Q: What surface of the target does this antibody Fv cover?

A: It covers a patch of the guanine nucleotide exchange factor MSS4 made of loops, strands and a little helix, where charged side chains lie among phenylalanines and cysteines. All structures and binding effects discussed here are computed, and none is measured.

Q: The target sequence is: MTENTEQAEVARFLDTEVSEVGKNKHGVKCQRCPSVILNDGVGTLKEISFKLPNMKKKGDTEGDTEEISHFWMVPDMFQFENVGFSNTVGNVKFLVCADCEVGPIGWHDLDTKLSYVALNRVIYSE

The starting heavy and light chains are: VH: QVQLQQSGPRLVRPSQTLSLTCAISGDSVSSSFVYWSWIRQSPSRGLEWLGRTSYRSGWRNDYAVSVKSRITVNPDTSRNQFTLQLNSVTPEDTALYYCARRSHSQDQVLGPFLYWGQGTLVTVSS VL: QSALTQPASVSGSPGQSITISCTGTSSVSIEGYHVSWYQQHPDKAPKVLLYEDSKRLSGVSSRFSGSKSGNTASLTISGLQAEDQADYHCSSFDEDYGRVFGGGTKLTVL

Folding the sequences together gives this model.
């Protein structure tokens, strides 16, 4: 039952939020402020595993991460409405909301120049 | 070095439009990852963010809810400047007005307004 | 009323340490957001001292330090000097109001 419920939630998310060509159907917004991160149709759904640091600030241990497997891939960083970059960590930069600085909401690969926004660290417009 | 130079009238009558200009040197108004903002300061409200213009794959504006119906911020690439227009002013709009620059690019400090204009005291009085 | 609460004034003597508080209100919480601190001398624009709660901007004296605990941020100035006499503003972000500032604190060096 629990596994069927989780699979149904994933299927409903795909129907609701992902277009037939794999793009975000709706605008992608910050969880903590009104800022728009991506307009509809900009991001491409990608399945790629990445350990993204938790969205914590004060008192957090640097080792706290969440493994995330689904992202909106954005091939040109200039297509973001409002995104900020952190300092470089290894070969990546972490993405934050440019207005409120909450994050990380994703990561940017310095080698490929592709950006990835975590599906579960944003909200969606209607 | 980035420098911001303000100009505009210091006395405006109620119901008129307040117009101020911020000329930029050491940077371009169309630079990516930069927010060109207007902030005002008064004894009763302290510092108050009013709005901004920014350039990505096009010009984008964001305005504070308190003034959204009356404000316009316009970039001018040919003169490398941006302007504030605030319509239908009242004495409550009397304040010291600043333009300011905030960035969120790779190796720059994120979040604070690092560069400010010299300020323009605007009095709204009959 | 400003979105963030600061004491209206504080004072200290040269060589002393002082602390300026910045507290969110019942409708404005800074716990999940970074706080920045600005120094403003008379007739001058504000300039950044600290960002991300406690990071000093390059070139800012180590006498300035910051911290945040719960809904309150603090700016501490040690070894107080005459040129520290200025207004100090905190800034953060709020879900409803966007970028917000404290009401400012006038520091007098006696």
């Amino acid at each position: 039952m629990t596994e069927n419920t989780e699979q149904a939630e994933v299927a409903r998310f795909l129907d609701t939020e992902v277009s037939e060509v794999g793009k975000n159907k709706h605008g992608v917004k910050c969880q903590r402020c009104p800022s728009v991160i991506l307009n509809d149709g900009v991001g491409t759904l990608k399945e790629i595993s990445f350990k993204l640091p938790n969205m914590k600030k004060k008192g957090d241990t640097e080792g706290d991460t969440e493994e995330i497997s689904h992202f909106w891939m954005v091939p040109d960083m200039f297509q973001f409405e409002n995104v900020g970059f952190s300092n470089t960590v290894g070969n990546v930069k972490f993405l934050v909301c440019a207005d409120c600085e909450v994050g990380p909401i994703g990561w940017h690969d310095l080698d490929t120049k592709l950006s990835y926004v975590a599906l579960n660290r944003v909200i969606y417009s209607e | 070095q980035v420098q911001l130079q303000q100009s505009g009238p210091r006395l405006v009558r109620p119901s008129q439009t307040l117009s101020l200009t911020c000329a930029i040197s050491g940077d371009s108004v169309s630079s990516s990852f930069v927010y060109w903002s207007w902030i005002r300061q008064s004894p009763s409200r302290g510092l108050e963010w009013l709005g901004r213009t920014s350039y990505r794959s096009g010009w984008r504006n964001d305005y504070a809810v308190s003034v959204k119906s009356r404000i316009t911020v316009n970039p001018d690439t040919s003169r490398n400047q941006f302007t504030l227009q605030l319509n239908s002013v009242t004495p409550e709009d009397t304040a010291l007005y600043y333009c300011a620059r905030r960035s969120h690019s790779q190796d720059q400090v994120l979040g604070p307004f690092l560069y400010w204009g010299q300020g323009t005291l605007v009095t709204v009085s009959s | 009323q400003s979105a963030l609460t600061q004491p209206a004034s504080v004072s200290g003597s040269p060589g002393q340490s002082i602390t300026i508080s910045c507290t969110g209100t019942s409708s404005v919480s800074i716990e999940g957001y970074h706080v920045s601190w600005y120094q403003q001398h008379p007739d001058k624009a504000p300039k950044v001292l600290l960002y991300e709660d406690s990071k000093r901007l390059s070139g800012v004296s180590s006498r300035f330090s910051g911290s945040k605990s719960g809904n309150t941020a603090s700016l501490t100035i040690s070894g107080l000097q005459a040129e520290d006499q200025a207004d100090y503003h905190c800034s953060s972000f709020d879900e409803d109001y966007g970028r917000v500032f404290g009401g400012g604190t006038k520091l007098t060096v006696l």

How do they meet?

A: Numbering is sequential along each chain, and binder residues are marked heavy or light. Heavy Arg52 and heavy Arg60 form salt bridges with target Asp99 and Glu81, respectively. CDR-H3 lies along target Val83, Phe85 and Ala98, while the light chain covers the loops around target Arg32 and Cys100. This design is our first reference, and any mutant that beats the reference takes its place.

Q: How would you categorise light Phe93Met: affinity-enhancing, reducing or neutral?

A: Affinity-reducing, by prediction. The CDR-L3 phenylalanine rests against target Cys33, Asp99 and Cys100, whereas the methionine mutant cannot be placed reliably. A rigid ring may suit this spot better than a flexible chain.

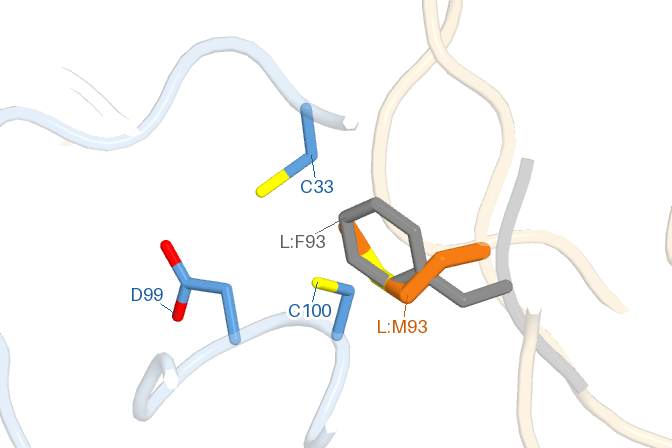
Light Phe93Met with target Cys33, Asp99 and Cys100, showing the old side chain in gray, the new in orange and target residues in blue. Each close-up shows one of several predicted models, with close polar atoms joined by dashes; the discussion ignores those that don't recur across predictions.

Q: Does light Glu95Val improve complementarity at the interface?

A: No, predicted binding is about the same, so the reference stays. This CDR-L3 position trades contact with target Arg32 for contact with Cys33, apparently an even exchange.

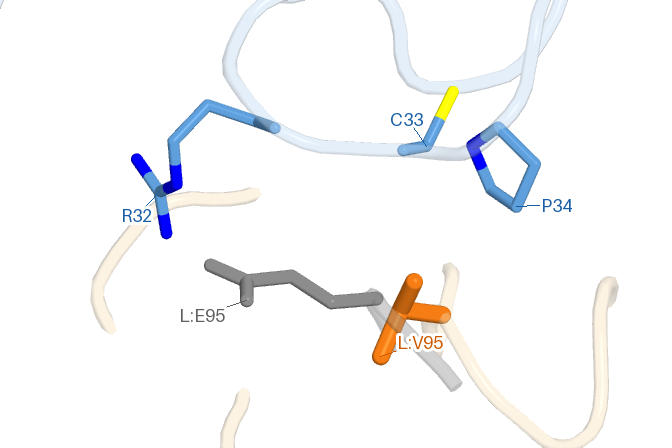
Light Glu95Val with target Arg32, Cys33 and Pro34.

Q: After heavy His104Leu + heavy Gln106Glu, does the binder hold the target more or less avidly?

A: Far more avidly, the predictions say, and this becomes the reference. In CDR-H3, heavy His104 hydrogen-bonds to the backbone of target Val83, and heavy Gln106 leans on target Phe85 and Lys93. Both new residues instead form backbone-to-backbone hydrogen bonds with target Phe85. The leucine retains contact with target Ala98, while the glutamate lies against target Ser86 and Asn87, bonding to the latter's backbone. Heavy Asp107 also gains a backbone hydrogen bond to target Asn87. Pairing with the target's strand probably explains the gain, though neither replacement can take sole credit.

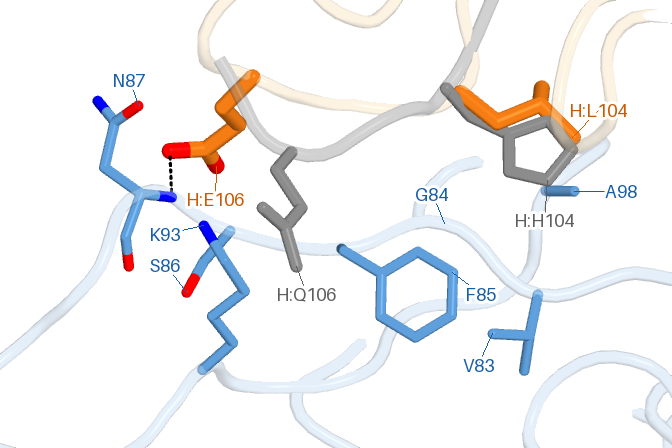
Heavy His104Leu + heavy Gln106Glu with target Val83 through Asn87, Lys93 and Ala98.

Q: Can heavy Tyr35Ser + light Arg99Lys out-bind the reference?

A: No, it is predicted to fall short. In CDR-H1, the tyrosine hydrogen-bonds to target Asn82 and touches Ala98, while serine makes no lasting contact. In CDR-L3, the arginine bonds to the backbone of target Asp99, while lysine only grazes target Glu101. Heavy Asp107 also loses its bond, and light Tyr33 its packing against target Arg32. Either replacement could be responsible.

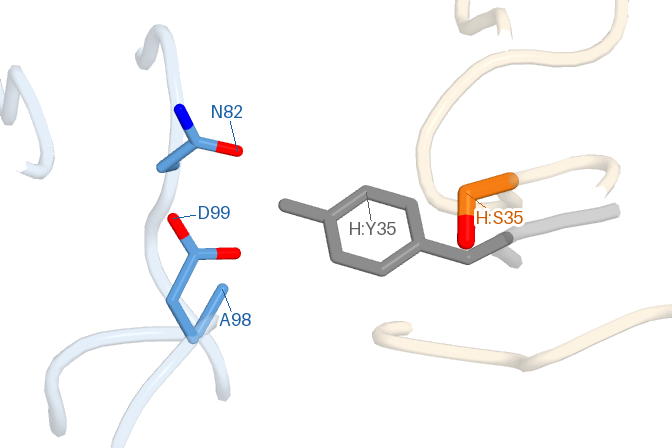
Heavy Tyr35Ser with target Asn82, Ala98 and Asp99.

Q: Any binding penalty from heavy Tyr35Ala?

A: Yes, a predicted penalty. Alanine loses the contacts with target Asn82 and Ala98, and the heavy Asp107 bond goes again. This single replacement suggests that the tyrosine's reach and hydroxyl matter.

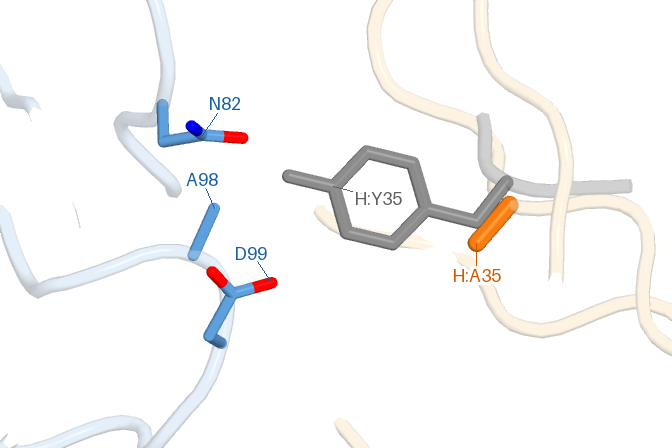
Heavy Tyr35Ala with target Asn82, Ala98 and Asp99.

Q: Which category fits heavy Ser105Ile + light Gly32Lys?

A: Affinity-reducing, as modelled. In CDR-H3, isoleucine brushes target Phe85 much as serine does. In CDR-L1, glycine skims target Arg32 and Val102, and lysine only the former. Heavy Leu110 gains contact with target Val96, but light Tyr33 stops packing against target Arg32 and Val102. That loss, or a positive charge near the target arginine, may account for the cost.

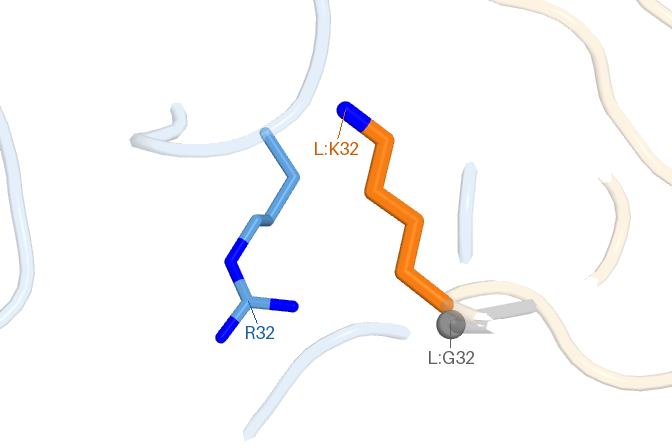
Light Gly32Lys with target Arg32.

Q: Does heavy Gly111Glu + light Gly32Asp improve the fit?

A: No, predicted binding worsens greatly. The CDR-H3 glycine sits near target Glu101, and the light-chain glycine near target Arg32 and Val102. The mutant has no dependable modelled placement, so crowding or repulsion from target Glu101 is only a guess.

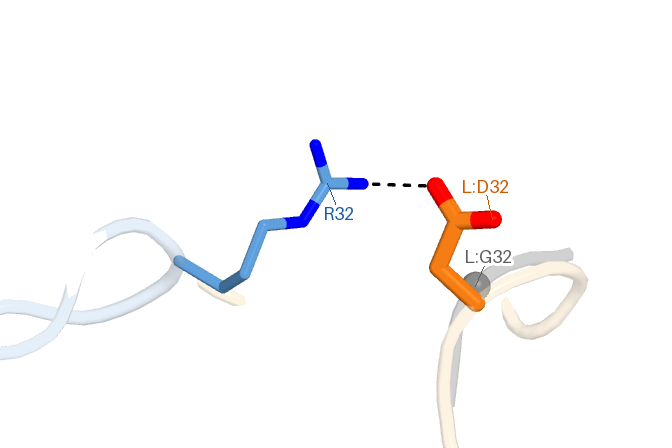
Light Gly32Asp with target Arg32.

Q: Is binding more or less avid after heavy Ser32Gly?

A: More avid, by prediction, and the replacement joins the reference. The CDR-H1 serine rests on target Phe78, which glycine hardly reaches. Light Tyr33 loses packing, and light Glu52 approaches the like-charged target Glu101. These contacts do not explain the gain; perhaps glycine lets the loop relax.

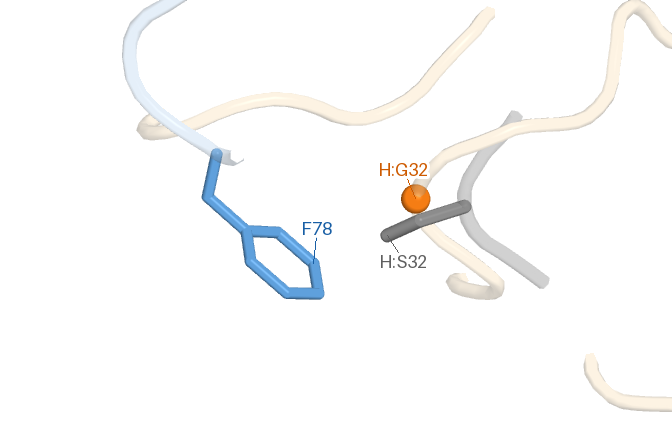
Heavy Ser32Gly with target Phe78.

Q: Can heavy Tyr35Ser + heavy Glu106Trp beat that reference?

A: No, its computed binding falls far short. Serine again gives up target Asn82 and Ala98. Tryptophan touches target Phe85 but loses the backbone bond to it, along with the contacts to target Ser86 and Asn87. A new hydrogen bond from heavy Ser57 to target Glu81 apparently cannot offset two weakened sites.

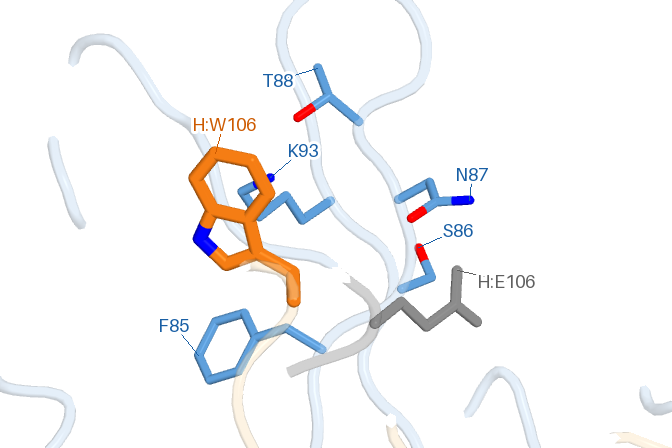
Heavy Glu106Trp with target Phe85 through Thr88 and Lys93.

Q: Is there a penalty for heavy Ser105Asp?

A: Yes, one is predicted. Serine lies against target Phe85 in this reference, and aspartate swaps that for a salt bridge with target Lys93. The ion pair may not repay the lost packing and the cost of stripping water from a charge.

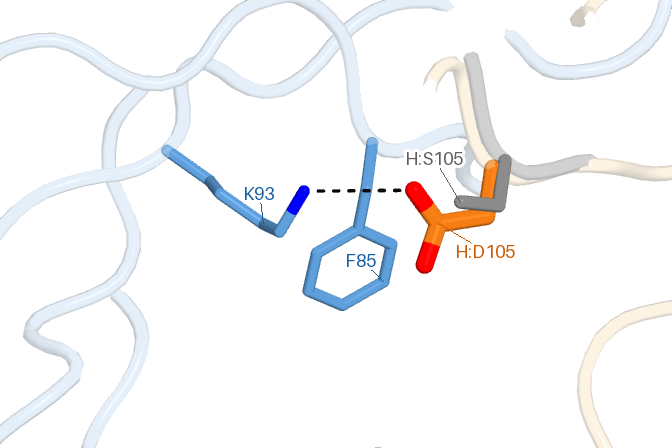
Heavy Ser105Asp with target Phe85 and Lys93.

Q: How would you classify heavy Leu110Tyr + light Arg99Asn?

A: As strongly affinity-reducing in the predictions. In CDR-H3, tyrosine settles against target Val96 and Glu101, which leucine only skims. Asparagine, however, loses the arginine's bond to the target Asp99 backbone and finds no stable substitute. That loss may dominate, though the bulkier tyrosine could also contribute.

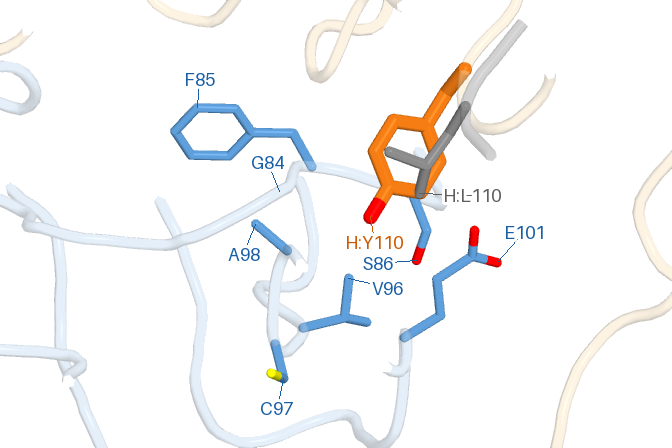
Heavy Leu110Tyr with target residues including Phe85, Val96 and Glu101.

Q: Does heavy Arg60His improve complementarity?

A: No, modelled binding is far worse. The CDR-H2 arginine lies against target Glu81 and forms a salt bridge with it, while the shorter, mostly neutral histidine offers just a hydrogen bond. Added contacts from heavy Arg56 and light Tyr33 do not compensate, so the charge pair seems important.

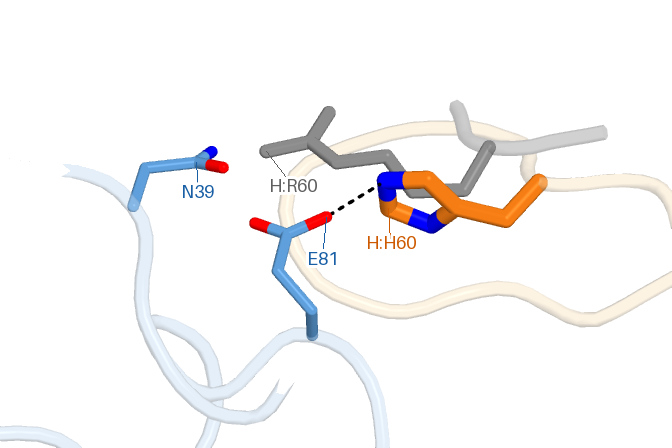
Heavy Arg60His with target Asn39 and Glu81.

Q: With heavy Gly111Tyr, is the target held more or less avidly?

A: Much less avidly, as computed. Glycine grazes target Glu101, and tyrosine finds no consistent partner. Despite some new packing elsewhere, heavy Leu104 and heavy Glu106 lose their backbone bonds to target Phe85, and heavy Phe33 loses contact with it too. The loop probably needs glycine's small size or flexibility to align with the strand.

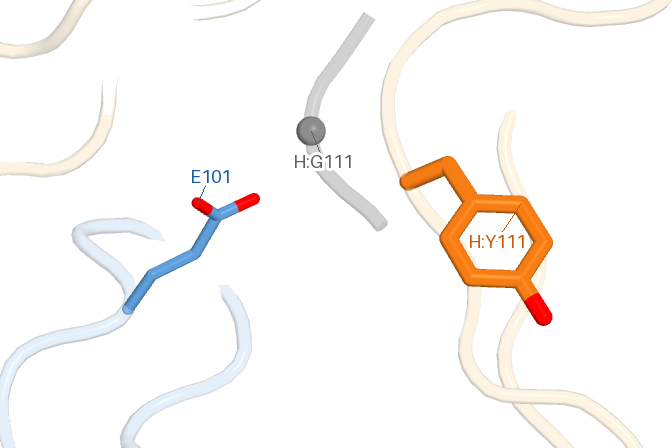
Heavy Gly111Tyr with target Glu101.

Q: Can heavy Ser105Asp + light His34Tyr out-bind the reference?

A: No, it roughly ties in the predictions and is not kept. Aspartate again trades target Phe85 for Lys93. In CDR-L1, tyrosine keeps histidine's packing against target Glu101 without the hydrogen bond, and light Tyr33 regains its packing against target Arg32. Since the aspartate alone does worse, the new tyrosine may be offsetting it.

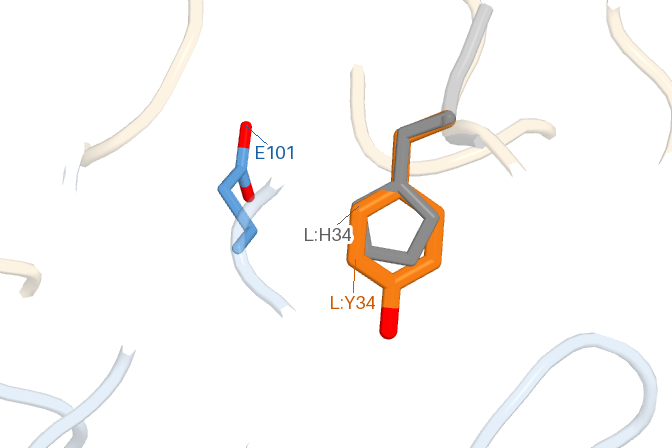
Light His34Tyr with target Glu101.

Q: Any binding penalty from heavy Glu106Ala?

A: None; it is a predicted bonus, and this becomes the reference. Alanine keeps the backbone bond with target Phe85 and the packing against Ser86 and Asn87, giving up the hydrogen bond to the latter. Light Tyr33 also returns to lie against target Arg32. The main chain seems to do the work here, making a long, charged side chain unnecessary.

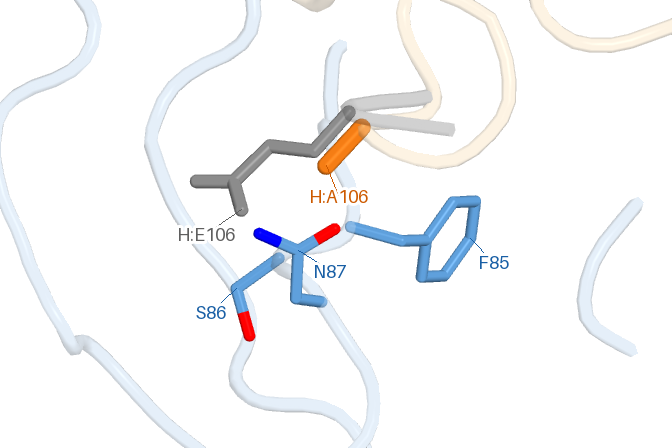
Heavy Glu106Ala with target Phe85, Ser86 and Asn87.

Q: Is light His34Tyr alone affinity-enhancing, reducing or neutral?

A: About neutral, by prediction, so histidine stays. Tyrosine still rests on target Glu101 but hydrogen-bonds to target Lys56 instead, seemingly an equal trade.

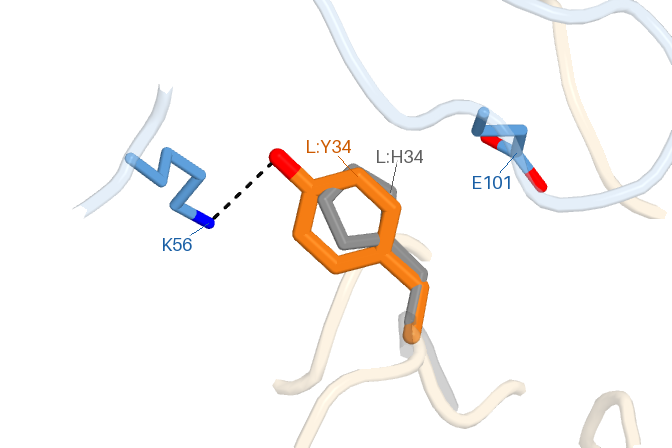
Light His34Tyr with target Lys56 and Glu101.

Q: Which design comes out best overall?

A: The one carrying heavy Ser32Gly + heavy His104Leu + heavy Gln106Ala relative to the start. It is predicted to bind far better than the starting design, with a confidently modelled interface.

Its sequence is: VH: QVQLQQSGPRLVRPSQTLSLTCAISGDSVSSGFVYWSWIRQSPSRGLEWLGRTSYRSGWRNDYAVSVKSRITVNPDTSRNQFTLQLNSVTPEDTALYYCARRSLSADQVLGPFLYWGQGTLVTVSS VL: QSALTQPASVSGSPGQSITISCTGTSSVSIEGYHVSWYQQHPDKAPKVLLYEDSKRLSGVSSRFSGSKSGNTASLTISGLQAEDQADYHCSSFDEDYGRVFGGGTKLTVL

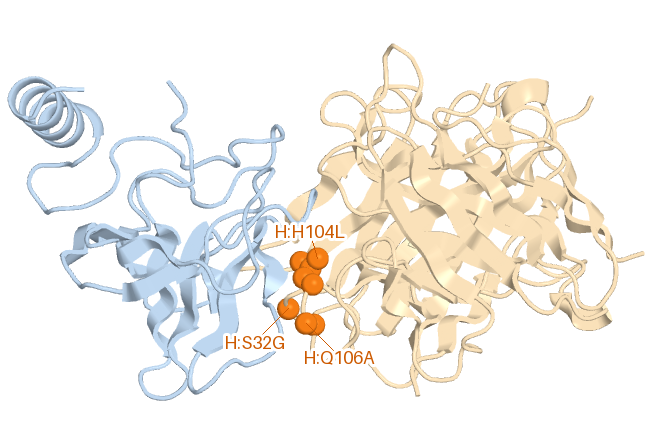
The whole final complex, with the target pale blue, the binder pale orange and side chains that differ from the start as orange spheres.

Q: What does this target want from a binder?

A: The predictions favor a CDR-H3 whose backbone pairs with target Phe85, with leucine at heavy 104, serine at heavy 105, a small alanine at heavy 106 and glycine at heavy 111. Glycine is also preferred at heavy 32, for unclear reasons.

Around that strand, they favor arginines facing the acidic loops, most clearly heavy Arg60 at target Glu81. Heavy Arg52, heavy Arg102 and light Arg99 engage the target loop from Ala98 to Glu101, though no mutant isolates their contributions. Aromatic side chains suit heavy 35, which reaches target Asn82, and light 93, which covers target Cys33 and Cys100. Light 34 tolerates tyrosine, and light 95 valine.

The predictions argue against shrinking heavy Tyr35, removing the ring of light Phe93 or the charge of heavy Arg60, and adding bulk at heavy 111. They also discourage trading packing at heavy 105 for a salt bridge alone.